# Editing a minibinder against a tetratricopeptide repeat protein

The target, a tetratricopeptide repeat protein from Planctomycetota (possibly a single domain of it): MPGASEARMTDTSKEHYLRGLALFGEQKHVEAIEEYRKALELEPDDADVLLALATAQMNAGLLDDAVTSGKRVVELDGDDPFGHTSLSMIYMRKGMIEEAEKEQATARMLSWKRELAQNPDAPPPSGAIDVVQ

The starting design, a 67-residue minibinder: DEEEDDEERNEEEAVIREIFRALLLIYLTGSRNRQDDDDDDDDDDDEARALWRAAVARLRELEEERR

A model of the two together, with the target as the first chain:
Amino acid sequence: MPGASEARMTDTSKEHYLRGLALFGEQKHVEAIEEYRKALELEPDDADVLLALATAQMNAGLLDDAVTSGKRVVELDGDDPFGHTSLSMIYMRKGMIEEAEKEQATARMLSWKRELAQNPDAPPPSGAIDVVQ
Amino acid sequence: DEEEDDEERNEEEAVIREIFRALLLIYLTGSRNRQDDDDDDDDDDDEARALWRAAVARLRELEEERR
């Protein structure tokens, strides 16, 4: 394969995503955003790409766009605690503290439900243990 | 047994995906933002970037093998 496929217009969604990840790792956030958007043109409901897009938007200072992308992640998989954690962090960066706390609480509940599925005896975080103190 | 090879490749990709998700949380918070005063010698930040690049390289290898 010749060097970067910069002249190729036939790249797959995954190739655009991987290129975006490489650009983000080089702190080229605007360029990463462009590649992530190309990936989403091909696969519009890819939550992994949307999460990477939201993160790059946050690091580029595009906070409103980051909220939009983070909400899409939650819409695609509302039972995944990770999406809610990510959206909470985006809200926190925008100073939307109440929204951030709501998403973090949701993420904690979802994480506990997943822990319970692995260990049915796992107590909830606020256990009902009546110890002397 | 081509299905078993694909399954193993998918499992490794899932592990790498979890690595990216953990690293993305670090970058979403801007964990370096509390120390954003020209701390260019932060070895922990360099290690996160190196892990990111290694994970990208591994995903590219797995994609090439899938063809």

The site was mostly helical. Target residues L18, L21, F24, L51, M58, F82 and M89 supplied nonpolar surface, T55 and S86 added hydroxyls, and K14, D48, D80 and R93 carried charge. The binder lay against it with two helices. All structures and outcomes here come from a structural model, so they are plausible predictions that no experiment has verified.

## Trial 1: L28Y and R60Y

Binder L28, in the first helix, rested against target T55, M58, S86 and M89, with a backbone hydrogen bond to R93. Binder R60, in the second, lay on target L18. Replacing both with tyrosine made no appreciable difference in silico, and neither edit was kept. Y28 retained the packing and hydrogen-bonded to target T55 instead of R93, while Y60 only grazed L18. Gains and losses may have cancelled.

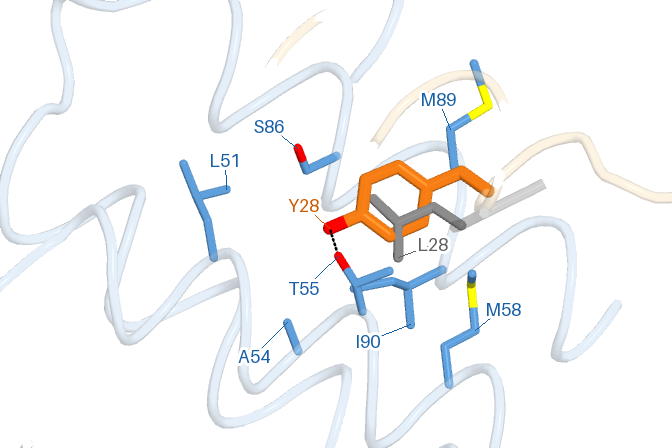
L28Y beside target T55, M58, S86 and M89, with the old side chain gray, the new one orange and target residues blue. Throughout, dashed lines are the polar contacts of just the one model drawn; the discussion ignores those that don't recur across predictions.

## Trial 2: E63Q

Binder E63, in the second helix, formed a salt bridge with target K14. With glutamine there, the modelled interface held level, and the edit was dropped. Q63 exchanged K14 for contact with target L18, suggesting that this peripheral charge pair was replaceable.

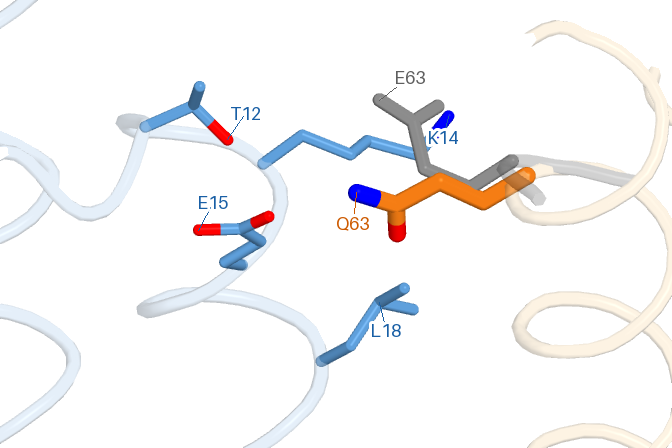
E63Q near target K14, E15 and L18.

## Trial 3: L28F

Phenylalanine replaced the binder leucine that spanned target T55, M58, S86 and M89. The edit was computed to be neutral, so leucine stayed. F28 contacted just the two methionines, while binder L24 reached target F24. Extra aromatic bulk apparently offered no net benefit here.

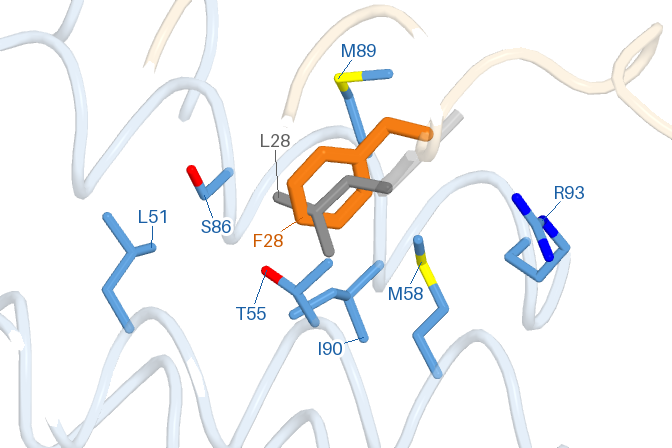
L28F among target T55, M58, S86 and M89.

## Trial 4: R21L, L25F, R32H and L59A

Binder R21 paired with target D80 and leaned on F82, while binder L25 covered F82 and M89. Binder R32 brushed target N59, and binder L59 sat on target L18. The variant underperformed in silico and was discarded. The model could not place it reliably, leaving no contacts to apportion the blame.

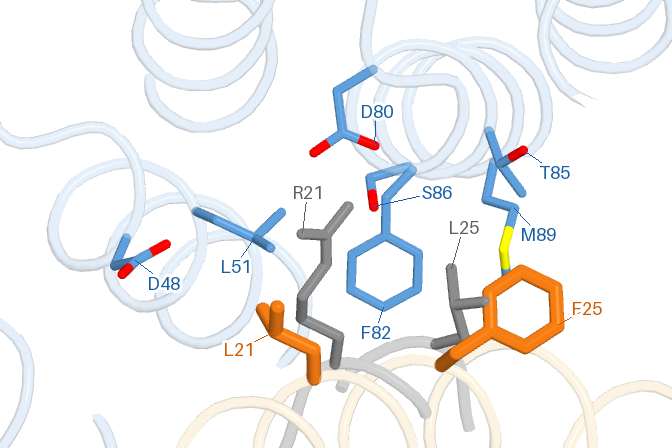
L25F and R21L near target D80, F82 and M89.

## Trial 5: R21L

This time the binder arginine touching target D80 and F82 was changed alone. The modelled interface deteriorated, and arginine was retained. The leucine still met F82 but could not pair with D80. Arginine probably suited this spot because it offered both an aliphatic stem for the ring and a charged tip for the acid.

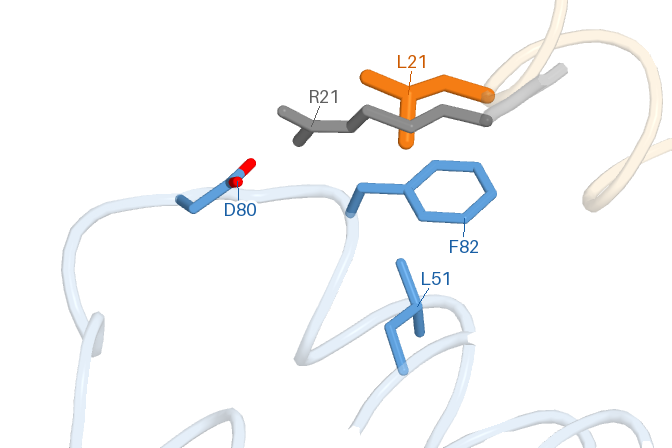
R21L with target L51, D80 and F82.

## Trial 6: R21G and E63S

Both edits replaced binder residues in salt bridges, R21 with target D80 and E63 with target K14. The combination was computed to be strongly unfavorable and was rejected. No dependable binding arrangement emerged. Given trials 2 and 5, R21G was the likelier culprit, since glycine removes the side chain and weakens helices, but it was not tested alone.

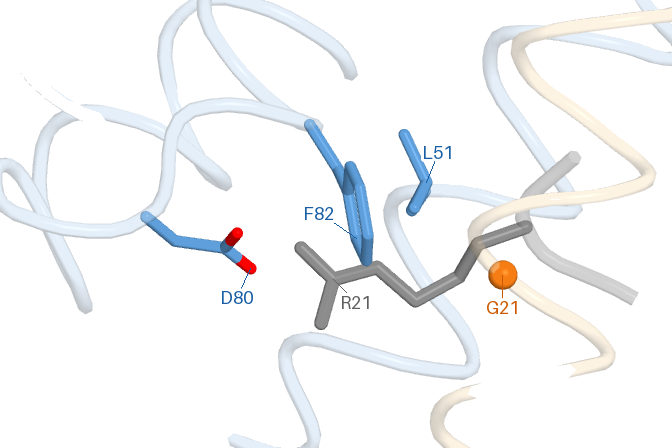
R21G facing target L51, D80 and F82.

## Trial 7: L25V

Binder L25, lying across target F82 and M89, was shortened to valine. The variant matched the best design so far in silico without displacing it. V25 kept F82 and lost M89, and binder R21 came near the like-charged target R114. A smaller nonpolar residue seemed tolerable.

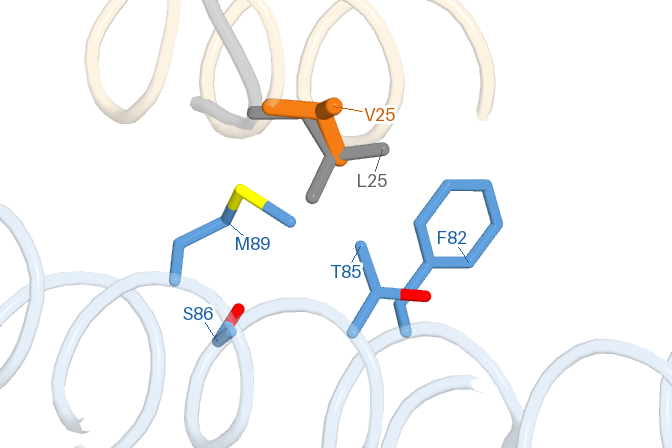
L25V beside target F82, T85, S86 and M89.

## Trial 8: V56W and E63P

Binder V56 nestled against target L21 and A22, and binder E63 paired with target K14. With these edits the modelled interface deteriorated sharply, and both were abandoned. The binder's position became uncertain. Tryptophan may have overfilled a valine-sized space, or proline may have disrupted the second helix.

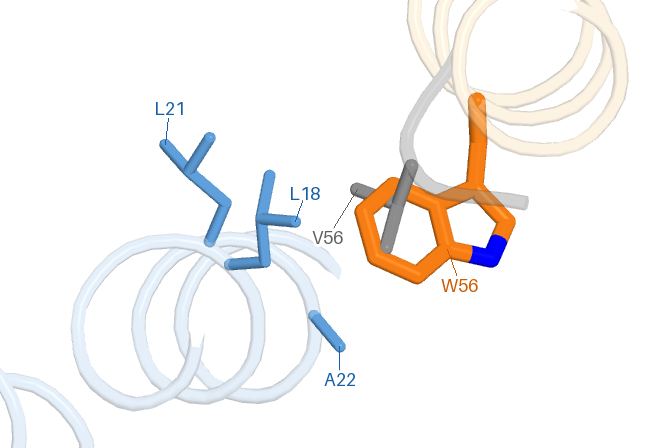
V56W against target L18, L21 and A22.

## Trial 9: Y27F

Binder Y27, in the first helix, contacted target F24, and its backbone hydrogen-bonded to target N59. Phenylalanine outperformed tyrosine in silico, and Y27F was carried forward. F27 made the same contacts, so these did not explain the gain. Perhaps the hydroxyl had been costly to shield from water beside a nonpolar ring.

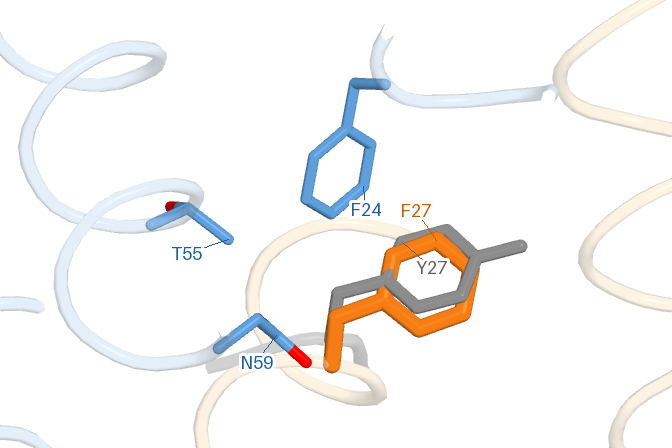
Y27F with target F24, T55 and N59.

## Trial 10: R17Y, R21H, L25W and N33L

In the best design so far, binder R17 and R21 paired with target D48 and D80, respectively. Binder L25 touched target F82 and T85, and binder N33 had no stable partner. The edited design underperformed badly in silico and was set aside.

Binder Y17 met the target's own Y17, H21 hydrogen-bonded to target D48 while keeping F82, and W25 shifted to target T85 and M89. L33 stayed free. Both salt bridges disappeared, as did the bond from binder F27 to target N59 and the contact of binder L28 with target I90. Stripping positive charge from opposite the aspartates plausibly hurt, though the bulky tryptophan may have contributed.

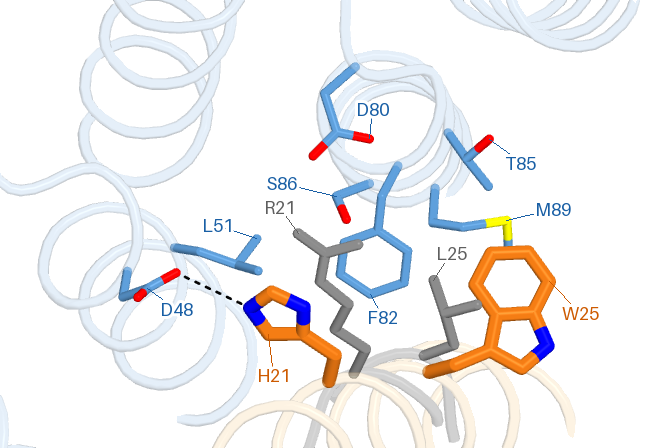
L25W and R21H near target D48, D80, F82, T85 and M89.

## Trial 11: S31E

Binder S31, late in the first helix, had no lasting contact with the target. Glutamate left the modelled interface about as good as before and was not adopted. E31 found no partner either, which probably explains the indifference, although binder W52 lost touch with target G25.

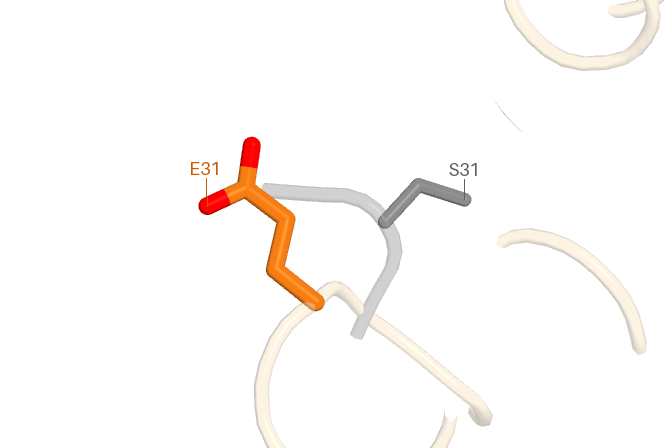
S31E, with no target residue near enough to be drawn.

## Trial 12: F20V and N33Y

Binder F20 lay against target L21, whereas binder N33 made no persistent contact. The modelled interface improved, and both edits joined the best design so far. V20 still touched L21, and Y33 remained unengaged. Binder L24 gained target A52, while binder W52 lost target G25. The smaller valine may have let the first helix settle better, but the two edits were not separated.

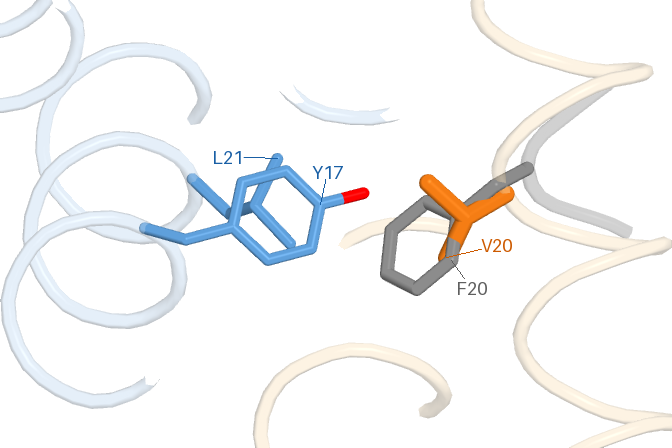
F20V next to target Y17 and L21.

## Trial 13: W52S and L59R

In the second helix, binder W52 covered target L21 and F24 and hydrogen-bonded to the L21 backbone, while binder L59 rested on target L18. These edits were computed to be highly unfavorable and went no further.

S52 preserved the hydrogen bond but none of the packing. R59 still reached L18, yet brought positive charge close to target K14. The binder shifted, gaining some first-helix contacts while its V56 and R60 lost target L21 and L18, respectively. Both the missing ring and the repulsion could have been responsible.

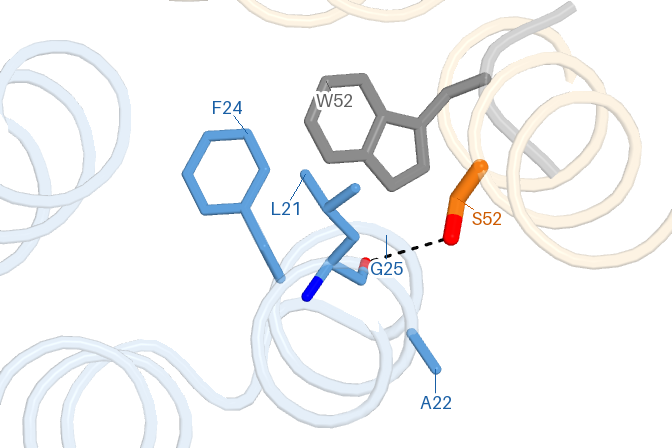
W52S with target L21, A22, F24 and G25.

## Trial 14: L28Q, T29R, S31E and R32L

These edits clustered toward the end of the first helix. Binder L28 touched target T55, M58, S86, M89 and I90 and made a backbone hydrogen bond to R93. Binder T29 met target M89, while S31 and R32 had no regular partners. Together the edits outperformed the best design so far in silico, and all were kept.

Q28 held most of the leucine's packing and hydrogen-bonded to target T55 and S86, so its amide seemed well matched to a partly polar pocket. R29 stayed on M89. E31 lay against target M58 and N59 and formed a salt bridge with R93, while L32 covered target M92 and R93. Binder L25 also gained M89.

S31E had done nothing alone in an earlier background, so its new contacts probably depended on its surroundings. Replacing binder R32, for instance, removed a positive charge near target R93. No single edit could claim the gain.

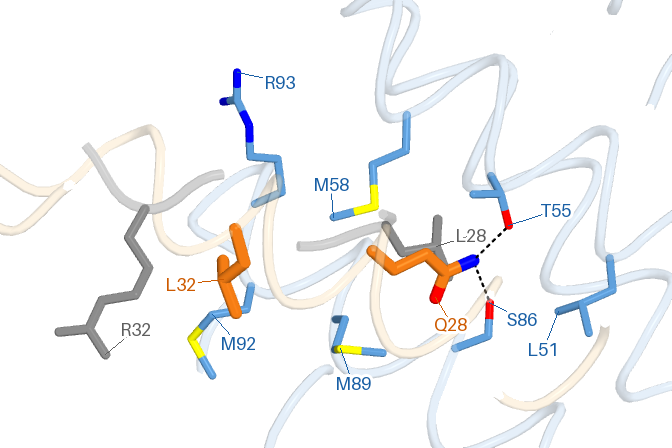
L28Q and R32L among target T55, M58, S86, M89, M92 and R93.

## Trial 15: A22R

Binder A22, in the first helix, only skimmed target F82. Arginine was computed to be neither favorable nor unfavorable, and alanine remained. R22 made fuller contact with F82, but binder R21 lost its salt bridge to target D80. The new packing may have compensated, which suggests that the bridge was not indispensable.

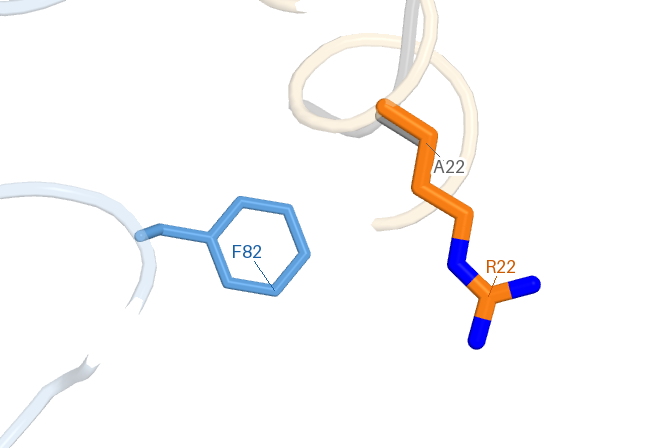
A22R beside target F82.

## Trial 16: L25F, Q28A, W52F and R66K

Binder L25 spanned target F82, T85, S86 and M89, and binder Q28 hydrogen-bonded to target T55 and S86. Binder W52 covered target L21 and F24, bonding to the L21 backbone, while binder R66 sat near the like-charged target K14. The modelled interface deteriorated severely, and none of the edits survived.

F25 kept only T85 and M89, and A28 scarcely reached the pocket walls. F52 preserved the packing but lacked the ring NH for hydrogen bonding, and K66 remained near K14. Binder L24 also exchanged target L51 for F24. The lost hydrogen bonds and emptied pocket were plausible causes, though their shares were unresolved.

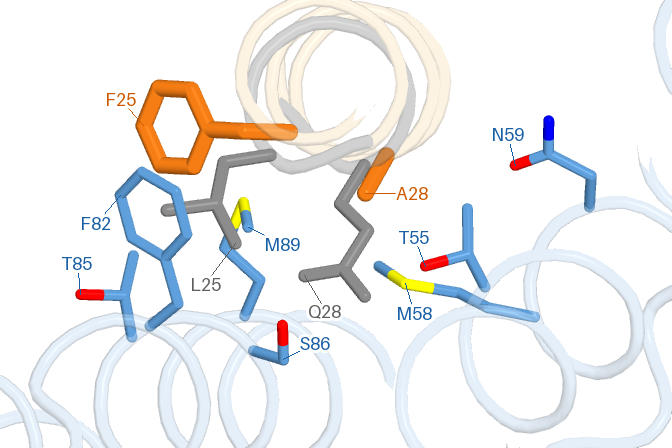
Q28A and L25F near target T55, M58, F82, S86 and M89.

## Trial 17: R29E, Q35R, D40E and R60E

Binder R29, Q35 and R60 touched target M89, R93 and L18, respectively, while binder D40 lay unengaged in the loop. In silico the variant ran level with the best design so far, which stood. E29 and E60 made only glancing contacts, and R35 and E40 made no consistent ones. These positions apparently contributed little.

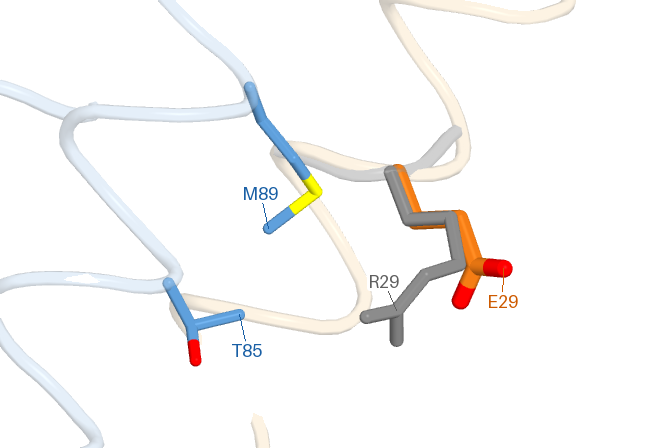
R29E near target T85 and M89.

## Trial 18: E11R, R29E, Y33N and R60E

Binder E11 and Y33 had no stable target contacts, while binder R29 and R60 lay on target M89 and L18. The edits were computed to be roughly neutral and were not retained. R11 and N33 stayed free, E29 grazed M89, and E60 kept L18. Tolerance of the return to asparagine hinted, without proof, that F20V had mattered more in trial 12.

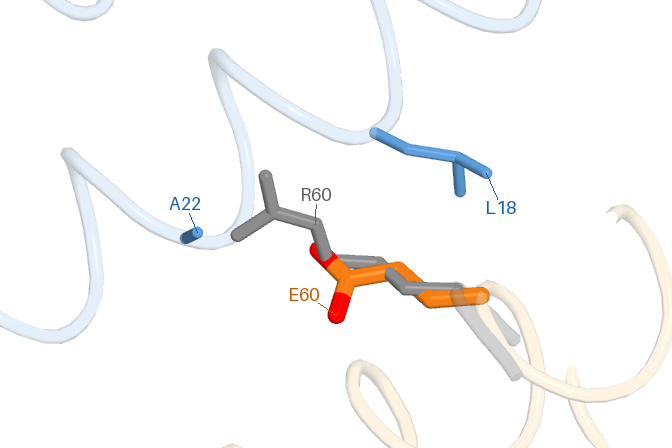
R60E near target L18 and A22.

## The resulting design

The overall best came from trial 14 and carried F20V, Y27F, L28Q, T29R, S31E, R32L and N33Y. It far outperformed the starting design in silico, with a confidently predicted interface.

Its sequence: DEEEDDEERNEEEAVIREIVRALLLIFQRGELYRQDDDDDDDDDDDEARALWRAAVARLRELEEERR

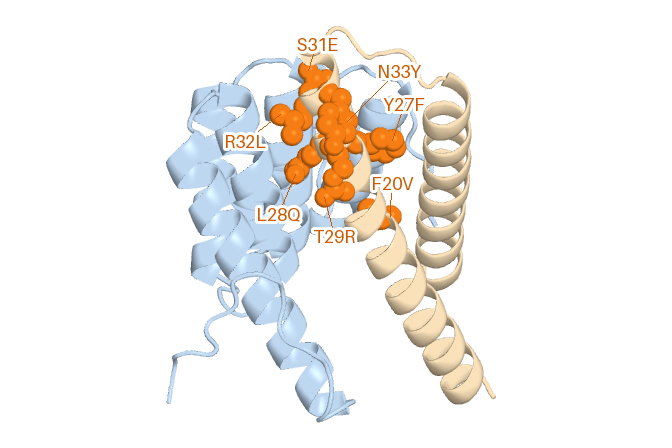
The whole final complex, with the target pale blue, the binder pale orange and side chains that differ from the start as orange spheres.

## What this target wants from a binder

The predictions favor a nonpolar core along the binder's first helix: V20 against target L21, L24 over target L51, A52 and T55, a modest aliphatic residue at 25 against target F82, and F27 against target F24. Phenylalanine at 27 was the only gain traced to a single edit. As a group, the predictions also favor binder Q28 bonding to target T55 and S86, E31 pairing with target R93, and L32 covering target M92.

Opposite target D48 and D80, they favor arginines at binder positions 17 and 21, with direct evidence only for 21. On the second helix, they favor keeping W52 for both packing and hydrogen bonding, with V56 and L59 on the target's L21 and L18. Binder positions 29, 33 and 60 appeared permissive, and 63 accepted glutamine.

The predictions argue against replacing binder R21. With less certainty, because the edits came in groups, they also disfavor large aromatics at binder positions 25 and 56, alanine at 28, loss of the tryptophan at 52, positive charge at 59 beside target K14, and glycine or proline within the contacting helices.